Designing a minibinder for a SWIM zinc finger protein

The target is a SWIM zinc finger family protein from Bacteroidota, possibly just one domain of it.

Target sequence: MSEEQTTQLAPDSSSLKAGKDLANDRKWLNYQSNARVLWGEVQGSGKDPYRTQIDLQNIAFKCSCPSRKFPCKHGLGLLFLVAKKNGEIPQVEAEPTWVSEWMNKRTEKIETKAKKEEA

Starting binder: QQQRFEELKREAEEQLIRIFKILQQMINSLNPSPKDRREFNRMIRFYSYQLQNMYDDIDDEEELKQFRRQLREVARSIIRALIKYRRKKQ

Folding the sequences together gives this model.
């Protein structure tokens, strides 16, 4: 996903700016991807880091932050970071449990909804 | 308790649909230029798709509350942008 494509996903200019500011290795505790999902952990204002994940096959965002805005700056920041690195980020096959749980539930719900719409 | 959750979840989807119908009606009533109409329609398609994804991801009452908050904020932001557009066009 390109920087231009990511810019188009920002809900407003302040989210765009905040997302670009988060496109920095030092902001992230970790981040990885595989063919289907991109994820990372980023320190927020609270005690625990926020867990951010993005379905790369059907663009969708999930983040544990309390933001009312969508996509939040953390999701945008992760996409901007990947774009800044030309997609050269750590590739791992194994997903954290919290990533696999979300992705598997998404896959099941998308399939179930498609079947209901056909009926 | 599960029956109540599923009922509230269905009501949230109905609210999502209803709100975006209203937003489209507001855009149409502004009679925007072809360029501005395309931008508004792109915005509507993007947010409706993402909110649908969030709706599909709702598994418990906490996620339902988060969805409703984000739905309200998105609607409020779009309405404010449309009101601002109307004033600027005049």
């Amino acid at each position: 996903m390109s920087e231009e494509q990511t810019t188009q996903l920002a809900p407003d200019s302040s989210s765009l700016k905040a997302g670009k500011d988060l496109a920095n290795d030092r902001k992230w505790l970790n981040y990885q991807s595989n063919a289907r999902v991109l994820w990372g952990e980023v320190q927020g204002s609270g005690k625990d880091p926020y867990r951010t994940q993005i379905d790369l096959q059907n663009i969708a965002f999930k983040c544990s932050c309390p933001s009312r805005k969508f996509p939040c700056k953390h999701g945008l920041g992760l996409l901007f970071l990947v774009a800044k690195k030309n997609g050269e980020i750590p590739q791992v096959e194994a997903e954290p449990t919290w990533v696999s749980e979300w992705m598997n539930k998404r896959t099941e719900k998308i399939e179930t909804k498609a079947k209901k719409e056909e009926a | 308790q599960q029956q109540r959750f599923e009922e509230l979840k269905r009501e949230a989807e109905e609210q999502l649909i209803r709100i975006f119908k209203i937003l489209q009606q507001m855009i149409n009533s502004l009679n925007p230029s072809p360029k501005d109409r395309r931008e508004f329609n792109r915005m509507i398609r993007f947010y409706s798709y993402q909110l649908q994804n969030m709706y599909d991801d709702i598994d418990d009452e906490e996620e339902l509350k988060q969805f409703r908050r984000q739905l309200r904020e998105v609607a409020r932001s779009i309405i404010r942008a449309l009101i601002k557009y109307r004033r600027k066009k005049q």

Nothing here was measured in the laboratory: all structures and effects on binding are model predictions.

1. Binder D56, in helix 2, forms a salt bridge with target K113 and a backbone hydrogen bond to target K109. What does D56A do? Prediction: It destabilizes the complex, and the starting design stays the parent. The candidate has no reliable pose, but alanine cannot pair with lysine, so the missing charge is a likely cause.

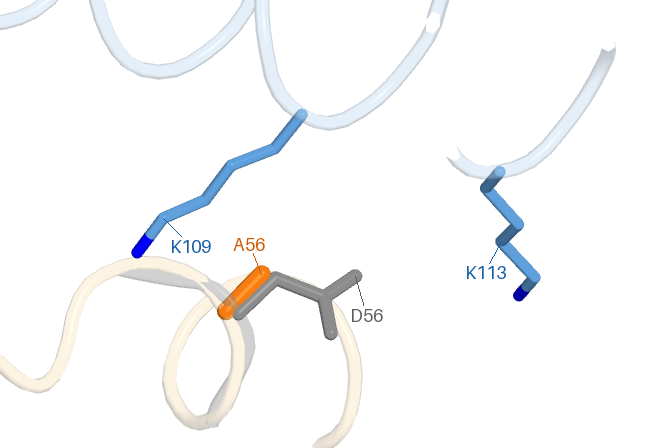
D56A beside target K109 and K113, with the old side chain in gray, the new in orange and target residues in blue. In every panel, a dashed line is a polar contact in that particular model; the text follows the consensus of the predictions, so the two can differ.

2. Binder Y47, in helix 2, grazes target A10, P11 and F70, while S77, in helix 3, has no steady partner. How do Y47V and S77Y fare together? Prediction: Computed binding goes down, and the candidate is dropped. Its placement is uncertain, and such sparse original contacts do not explain the loss.

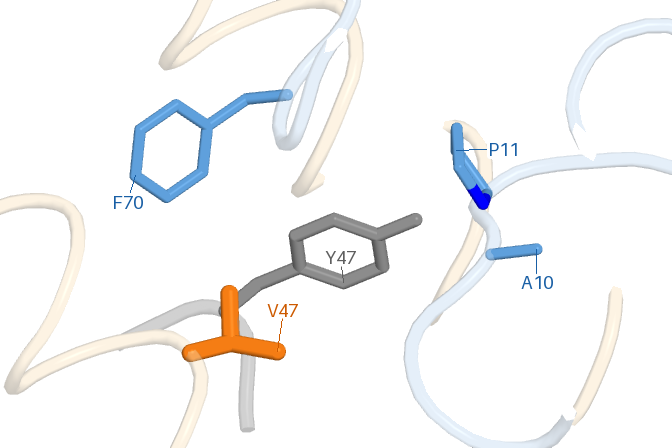
Y47V with target A10, P11 and F70.

3. Binder D57 pairs with target K62 and hydrogen-bonds to W102. In helix 3, binder Q70 bonds to the backbone of target S67 and rests against R68. What follows from D57N with Q70R? Prediction: The modelled interface deteriorates, leaving no dependable pose. Removing an acid and adding a base may both suit this positively charged surface poorly, though their effects cannot be separated.

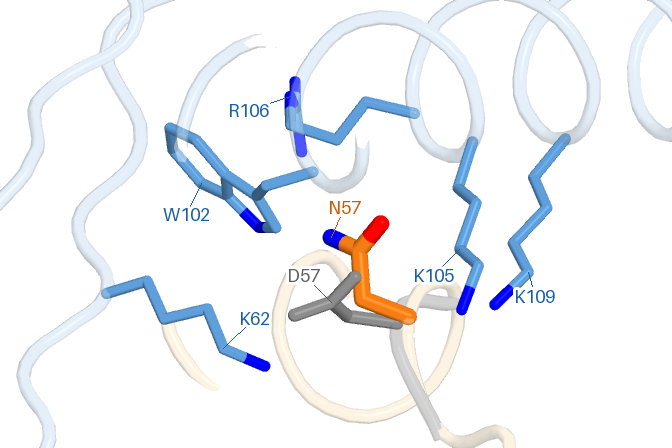
D57N, laid onto the parent's pose, with target K62, W102, K105, R106 and K109.

4. Can D56L stand in for the binder aspartate that contacts target K109 and K113? Prediction: Binding is reduced, and the model cannot place the candidate with confidence. Small and large nonpolar replacements both lose, which suggests that charge matters more here than bulk.

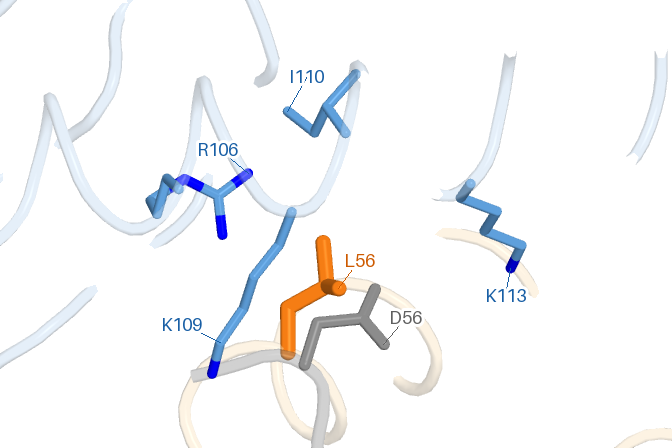
D56L with target R106, K109, I110 and K113.

5. In binder helix 3, Q66 hydrogen-bonds to the backbone of target S67, and E73 lies against target R68 in a salt bridge. What happens with Q66N and E73M? Prediction: Computed binding falls, with no trustworthy pose, so the parent stays. Asparagine may be too short for the hydrogen bond, and methionine offers no charge to the arginine. Either could be responsible.

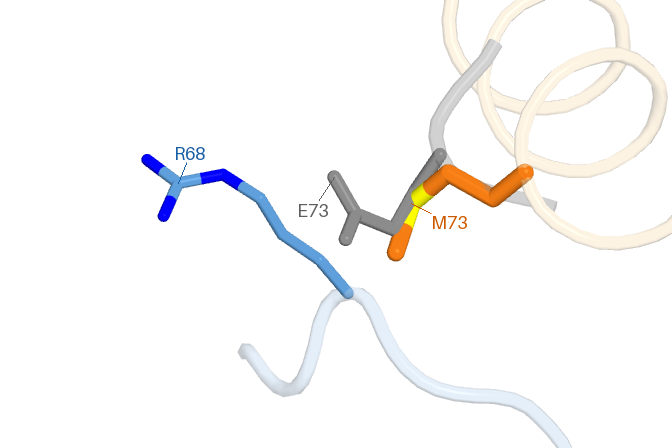
E73M beside target R68.

6. Binder F46 rests on target L9, Y47 brushes A10, P11 and F70, and Q66 and Q70 both bond to the target's S67 backbone. How does the combination of F46L, Y47D, Q66F and Q70H perform? Prediction: It destabilizes the complex and is set aside. No clear pose emerges. Aspartate near nonpolar residues or disrupted hydrogen bonds could be the cause, but no single substitution can be blamed.

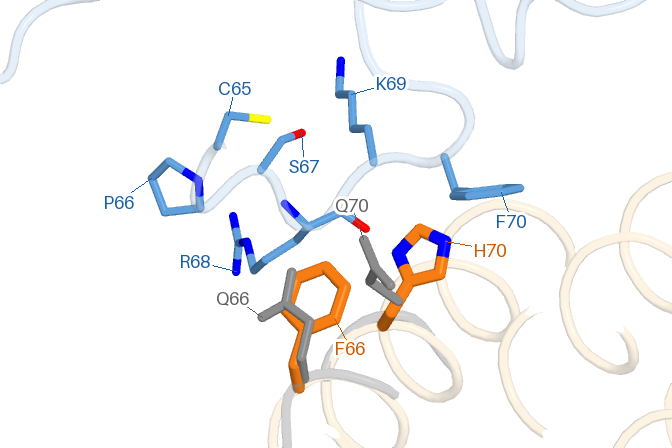
Q66F and Q70H, laid onto the parent's pose, with the target stretch from C65 to F70.

7. Binder R42 hydrogen-bonds to target Q8, and M43 has no stable contact. Binder Q50 bonds to the target's I59 backbone and leans on F70, while Q66 bonds to the S67 backbone. What comes of R42Q, M43R, Q50A and Q66H? Prediction: The modelled interface improves, and this candidate becomes the parent. Q42 loses its contact, R43 and H66 touch the target only lightly, and A50 still meets target F70. Elsewhere, binder Y49 gains packing on target I59, L51 on F70, and N53 bonds to the N58 backbone. The small alanine may let helix 2 settle closer, although the four substitutions share the credit.

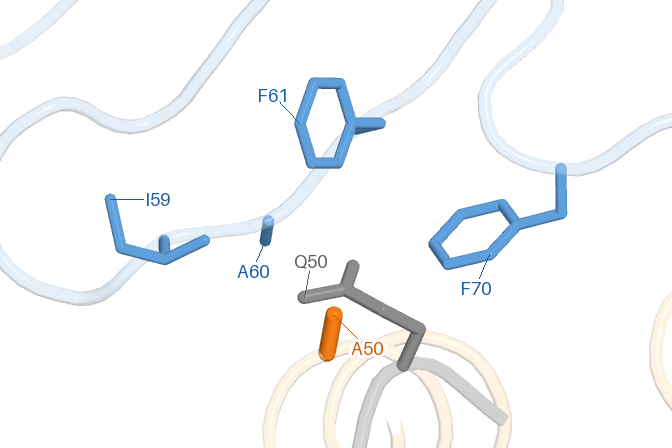
Q50A with target I59, A60, F61 and F70.

8. In this parent, binder Y47 bonds to the target's L9 backbone and packs against L9, F70 and P71. Y49 bonds to target N58 and touches I59, N53 bonds to both their backbones and touches R106, and Q70 lies against target R68 and F70. What do Y47L, Y49N, N53M and Q70D do? Prediction: Computed binding drops sharply, and none is kept. The pose is unresolved, but leucine and methionine cannot reproduce the side-chain hydrogen bonds of tyrosine and asparagine, a plausible part of the loss.

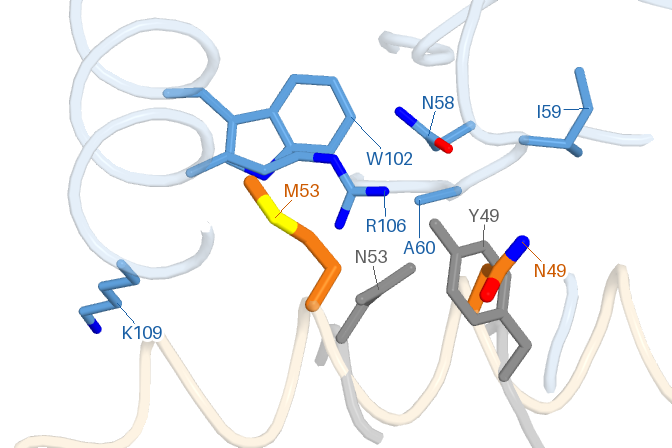
N53M and Y49N with target N58, I59, A60, W102, R106 and K109.

9. Binder Y47 bonds to the backbone of target L9, and N53 to those of N58 and I59. What about the closely shaped replacements Y47F and N53D? Prediction: Binding is greatly reduced, with no reliable pose. Each substitution removes a hydrogen-bond donor, the tyrosine hydroxyl or the amide NH2, so shape alone appears insufficient at one or both sites.

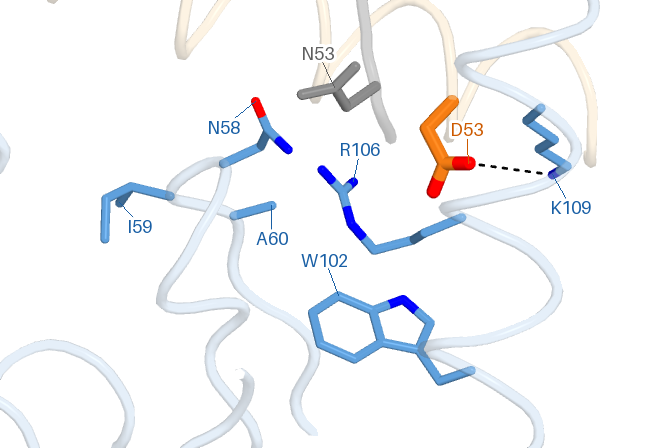
N53D with target N58, I59, A60, W102, R106 and K109.

10. Binder F46 sits against target M1, L9 and I59, Y49 contacts N58 and I59, and R69 and E73 both lie against target R68. How do F46W, Y49F, R69N and E73Q fare? Prediction: The modelled interface deteriorates badly, and the parent is retained. Tryptophan may crowd its site, and the lost hydroxyl or charges may contribute, but without a credible pose these remain guesses.

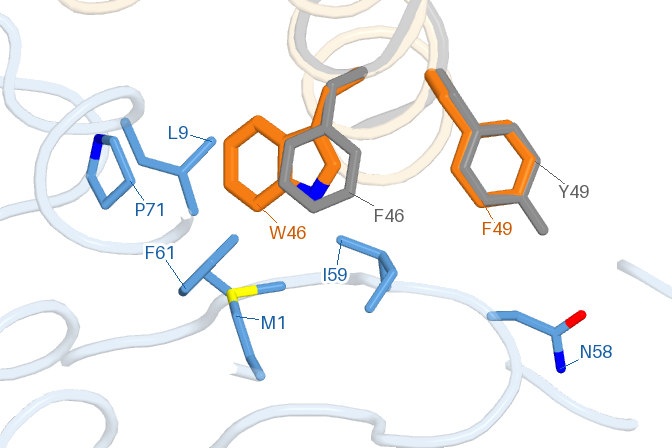
F46W and Y49F, laid onto the parent's pose, with target M1, L9, N58, I59, F61 and P71.

11. What does F46L do by itself, replacing the binder ring that touches target M1, L9 and I59? Prediction: It strongly stabilizes the complex and is carried forward. L46 nestles against target Q5, Q8 and L9. Binder Q42 gains a hydrogen bond to Q8, Y47 gains one to the A10 backbone while leaving P71, and M54 reaches target F61. Leucine probably fits the target's first helix better than a rigid ring. Candidate 6 also contained it, showing how a group of substitutions on another parent can hide a useful one.

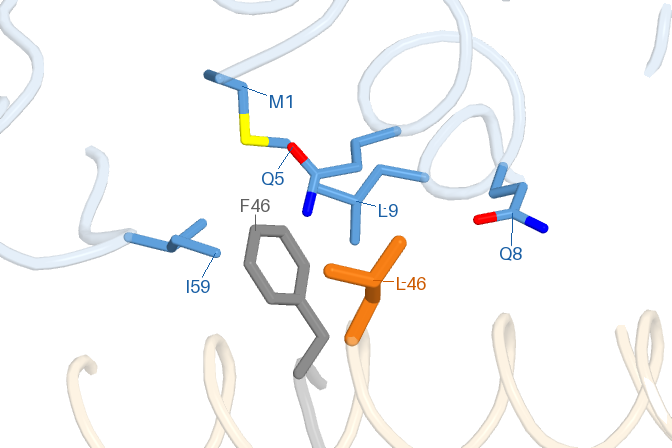
F46L with target M1, Q5, Q8, L9 and I59.

12. Binder I58, in the loop after helix 2, makes a backbone hydrogen bond to target K109. Binder S77 now touches target P11 and bonds to its backbone. What is the effect of I58D with S77I? Prediction: Computed binding goes far down, and the pose becomes uncertain. Isoleucine lacks serine's hydroxyl and may crowd P11, though the new loop aspartate could also be responsible.

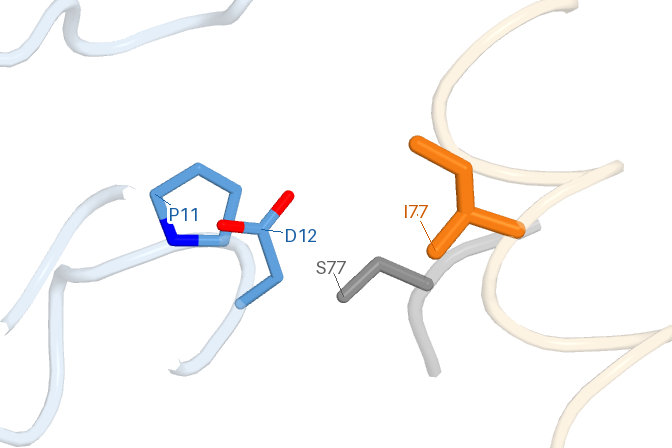
S77I with target P11 and D12.

13. Binder Y49 hydrogen-bonds to target N58 and covers I59, while A50 touches target F70. How do Y49D and A50S change things? Prediction: They markedly destabilize the complex and are discarded. S50 keeps the F70 contact, but D49 hardly reaches I59. Binder Q42 and L46 lose their contacts with target Q8, and Y47 its bond to A10. A short, charged side chain is probably a poor cover for isoleucine, although the serine's share is unknown.

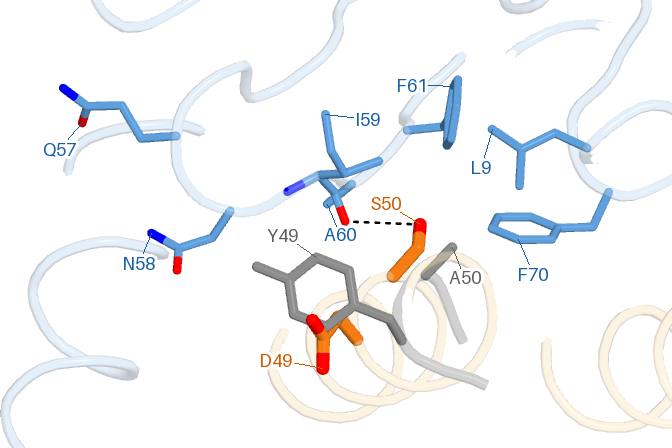
A50S and Y49D with target L9, Q57 to F61, and F70.

14. Binder I58 bonds to target K109 through its backbone. What does I58A do alone? Prediction: Binding is essentially unchanged, so the parent stays. A58 only grazes K109. Binder A50 gains contact with target I59, while M54 leaves F61 and D57 loses its bond to W102. The isoleucine side chain seems to contribute little.

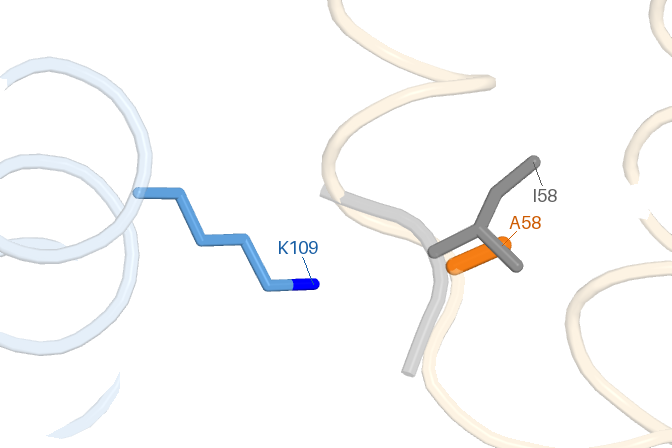
I58A beside target K109.

15. Binder Y49 contacts target N58 and I59, and M54 lies against the rings of target F61 and F70. What results from Y49R with M54K? Prediction: Computed binding goes up, giving a new parent. R49 keeps the packing on I59 without the N58 hydrogen bond, and K54 keeps only F70. Binder Q42 and R43 gain packing on target Q8, while Y47 leaves F70. The long carbon chains of arginine and lysine may supply nonpolar contact that aspartate could not at position 49, but the contacts do not clearly explain the gain.

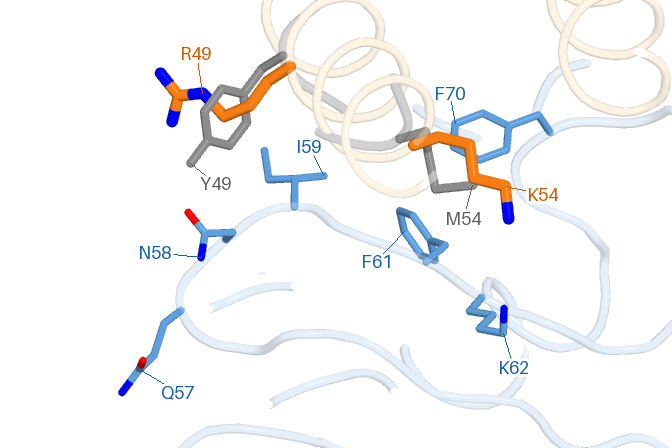
Y49R and M54K with target Q57, N58, I59, F61, K62 and F70.

16. Binder Q70 rests on target R68 and F70 and bonds to the K69 backbone, whereas K88, in helix 3, has no steady contact. What do Q70A and K88E bring? Prediction: The modelled interface deteriorates, and neither is kept. A70 retains only target F70, and E88 finds no partner. Binder N53 gains contacts with target R106, but R43 and H66 lose hydrogen bonds to the target backbone. Shortening Q70 is the likelier cause, though it is not isolated.

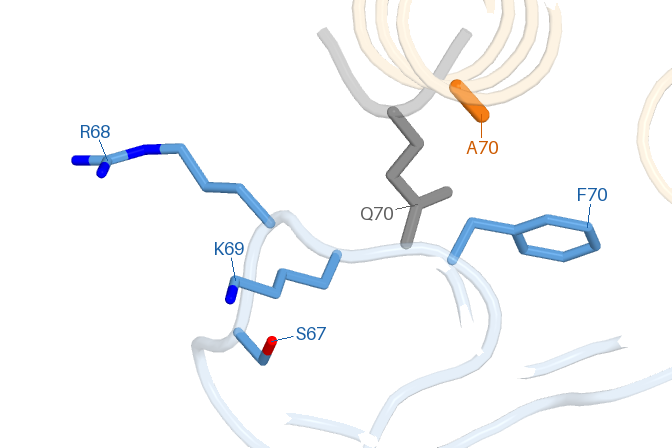
Q70A with target S67, R68, K69 and F70.

17. Binder Q1, at the chain's tip, has no steady target contact, and I58 now just brushes target K109. How do Q1S and I58A fare together? Prediction: Binding is improved, and both are kept. S1 finds no partner, and A58 still grazes K109. Binder N53 gains a bond to the target's N58 backbone but loses packing on I59, and D57 loses its bond to W102. Since I58A was neutral in candidate 14, Q1S or the changed parent may matter, but the contacts give no clear explanation.

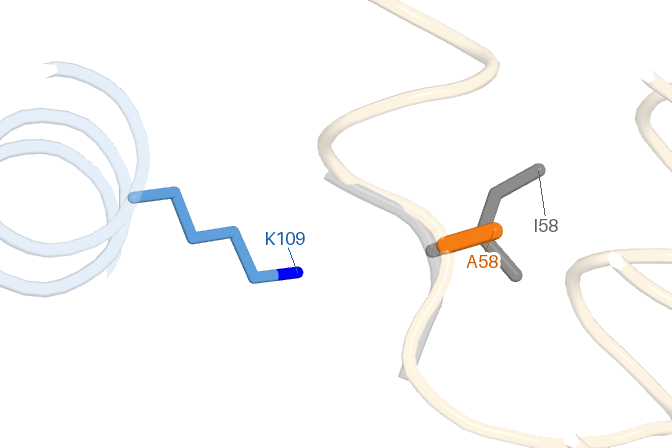
I58A next to target K109.

Candidate 17 is the best design overall, with a confidently modelled interface and predicted binding far better than at the start. It carries Q1S, R42Q, M43R, F46L, Y49R, Q50A, M54K, I58A and Q66H.

Final binder: SQQRFEELKREAEEQLIRIFKILQQMINSLNPSPKDRREFNQRIRLYSRALQNKYDDADDEEELKHFRRQLREVARSIIRALIKYRRKKQ

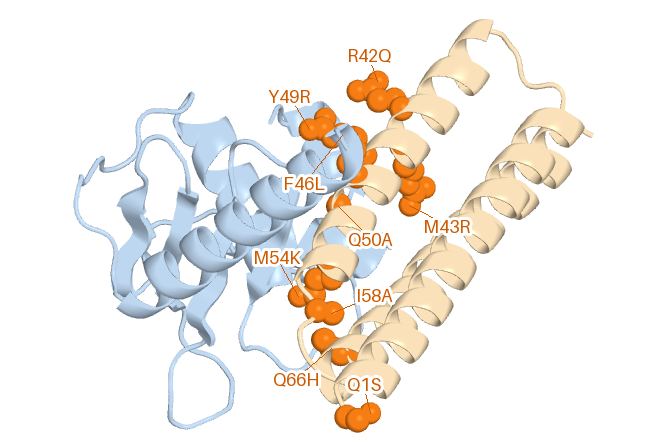
The whole final complex, with the target in pale blue, the binder in pale orange and side chains that differ from the start as orange spheres.

The predictions favor a binder whose helix 2 carries most of the interface. Leucine at 46, the clearest single gain, fits against target Q5, Q8 and L9, with binder Q42 and R43 also engaging Q8. A long side chain at 49 covers target I59, and a small alanine at 50 joins binder L51 and K54 against target F70. Binder Y47, N53 and S77 supply hydrogen bonds to the target backbone at L9 and A10, N58 and I59, and P11, respectively. Acidic binder residues at 56, 57 and 59 meet target K105, R106, K109 and K113, while Q70 and E73 lie against target R68.

The predictions argue against nonpolar replacements for binder D56 and against phenylalanine at 46. Less certainly, because these substitutions came in groups, they also disfavor removing the donors at 47, 53 or 77, neutralizing D57 or E73, placing aspartate at 49, and replacing Q70.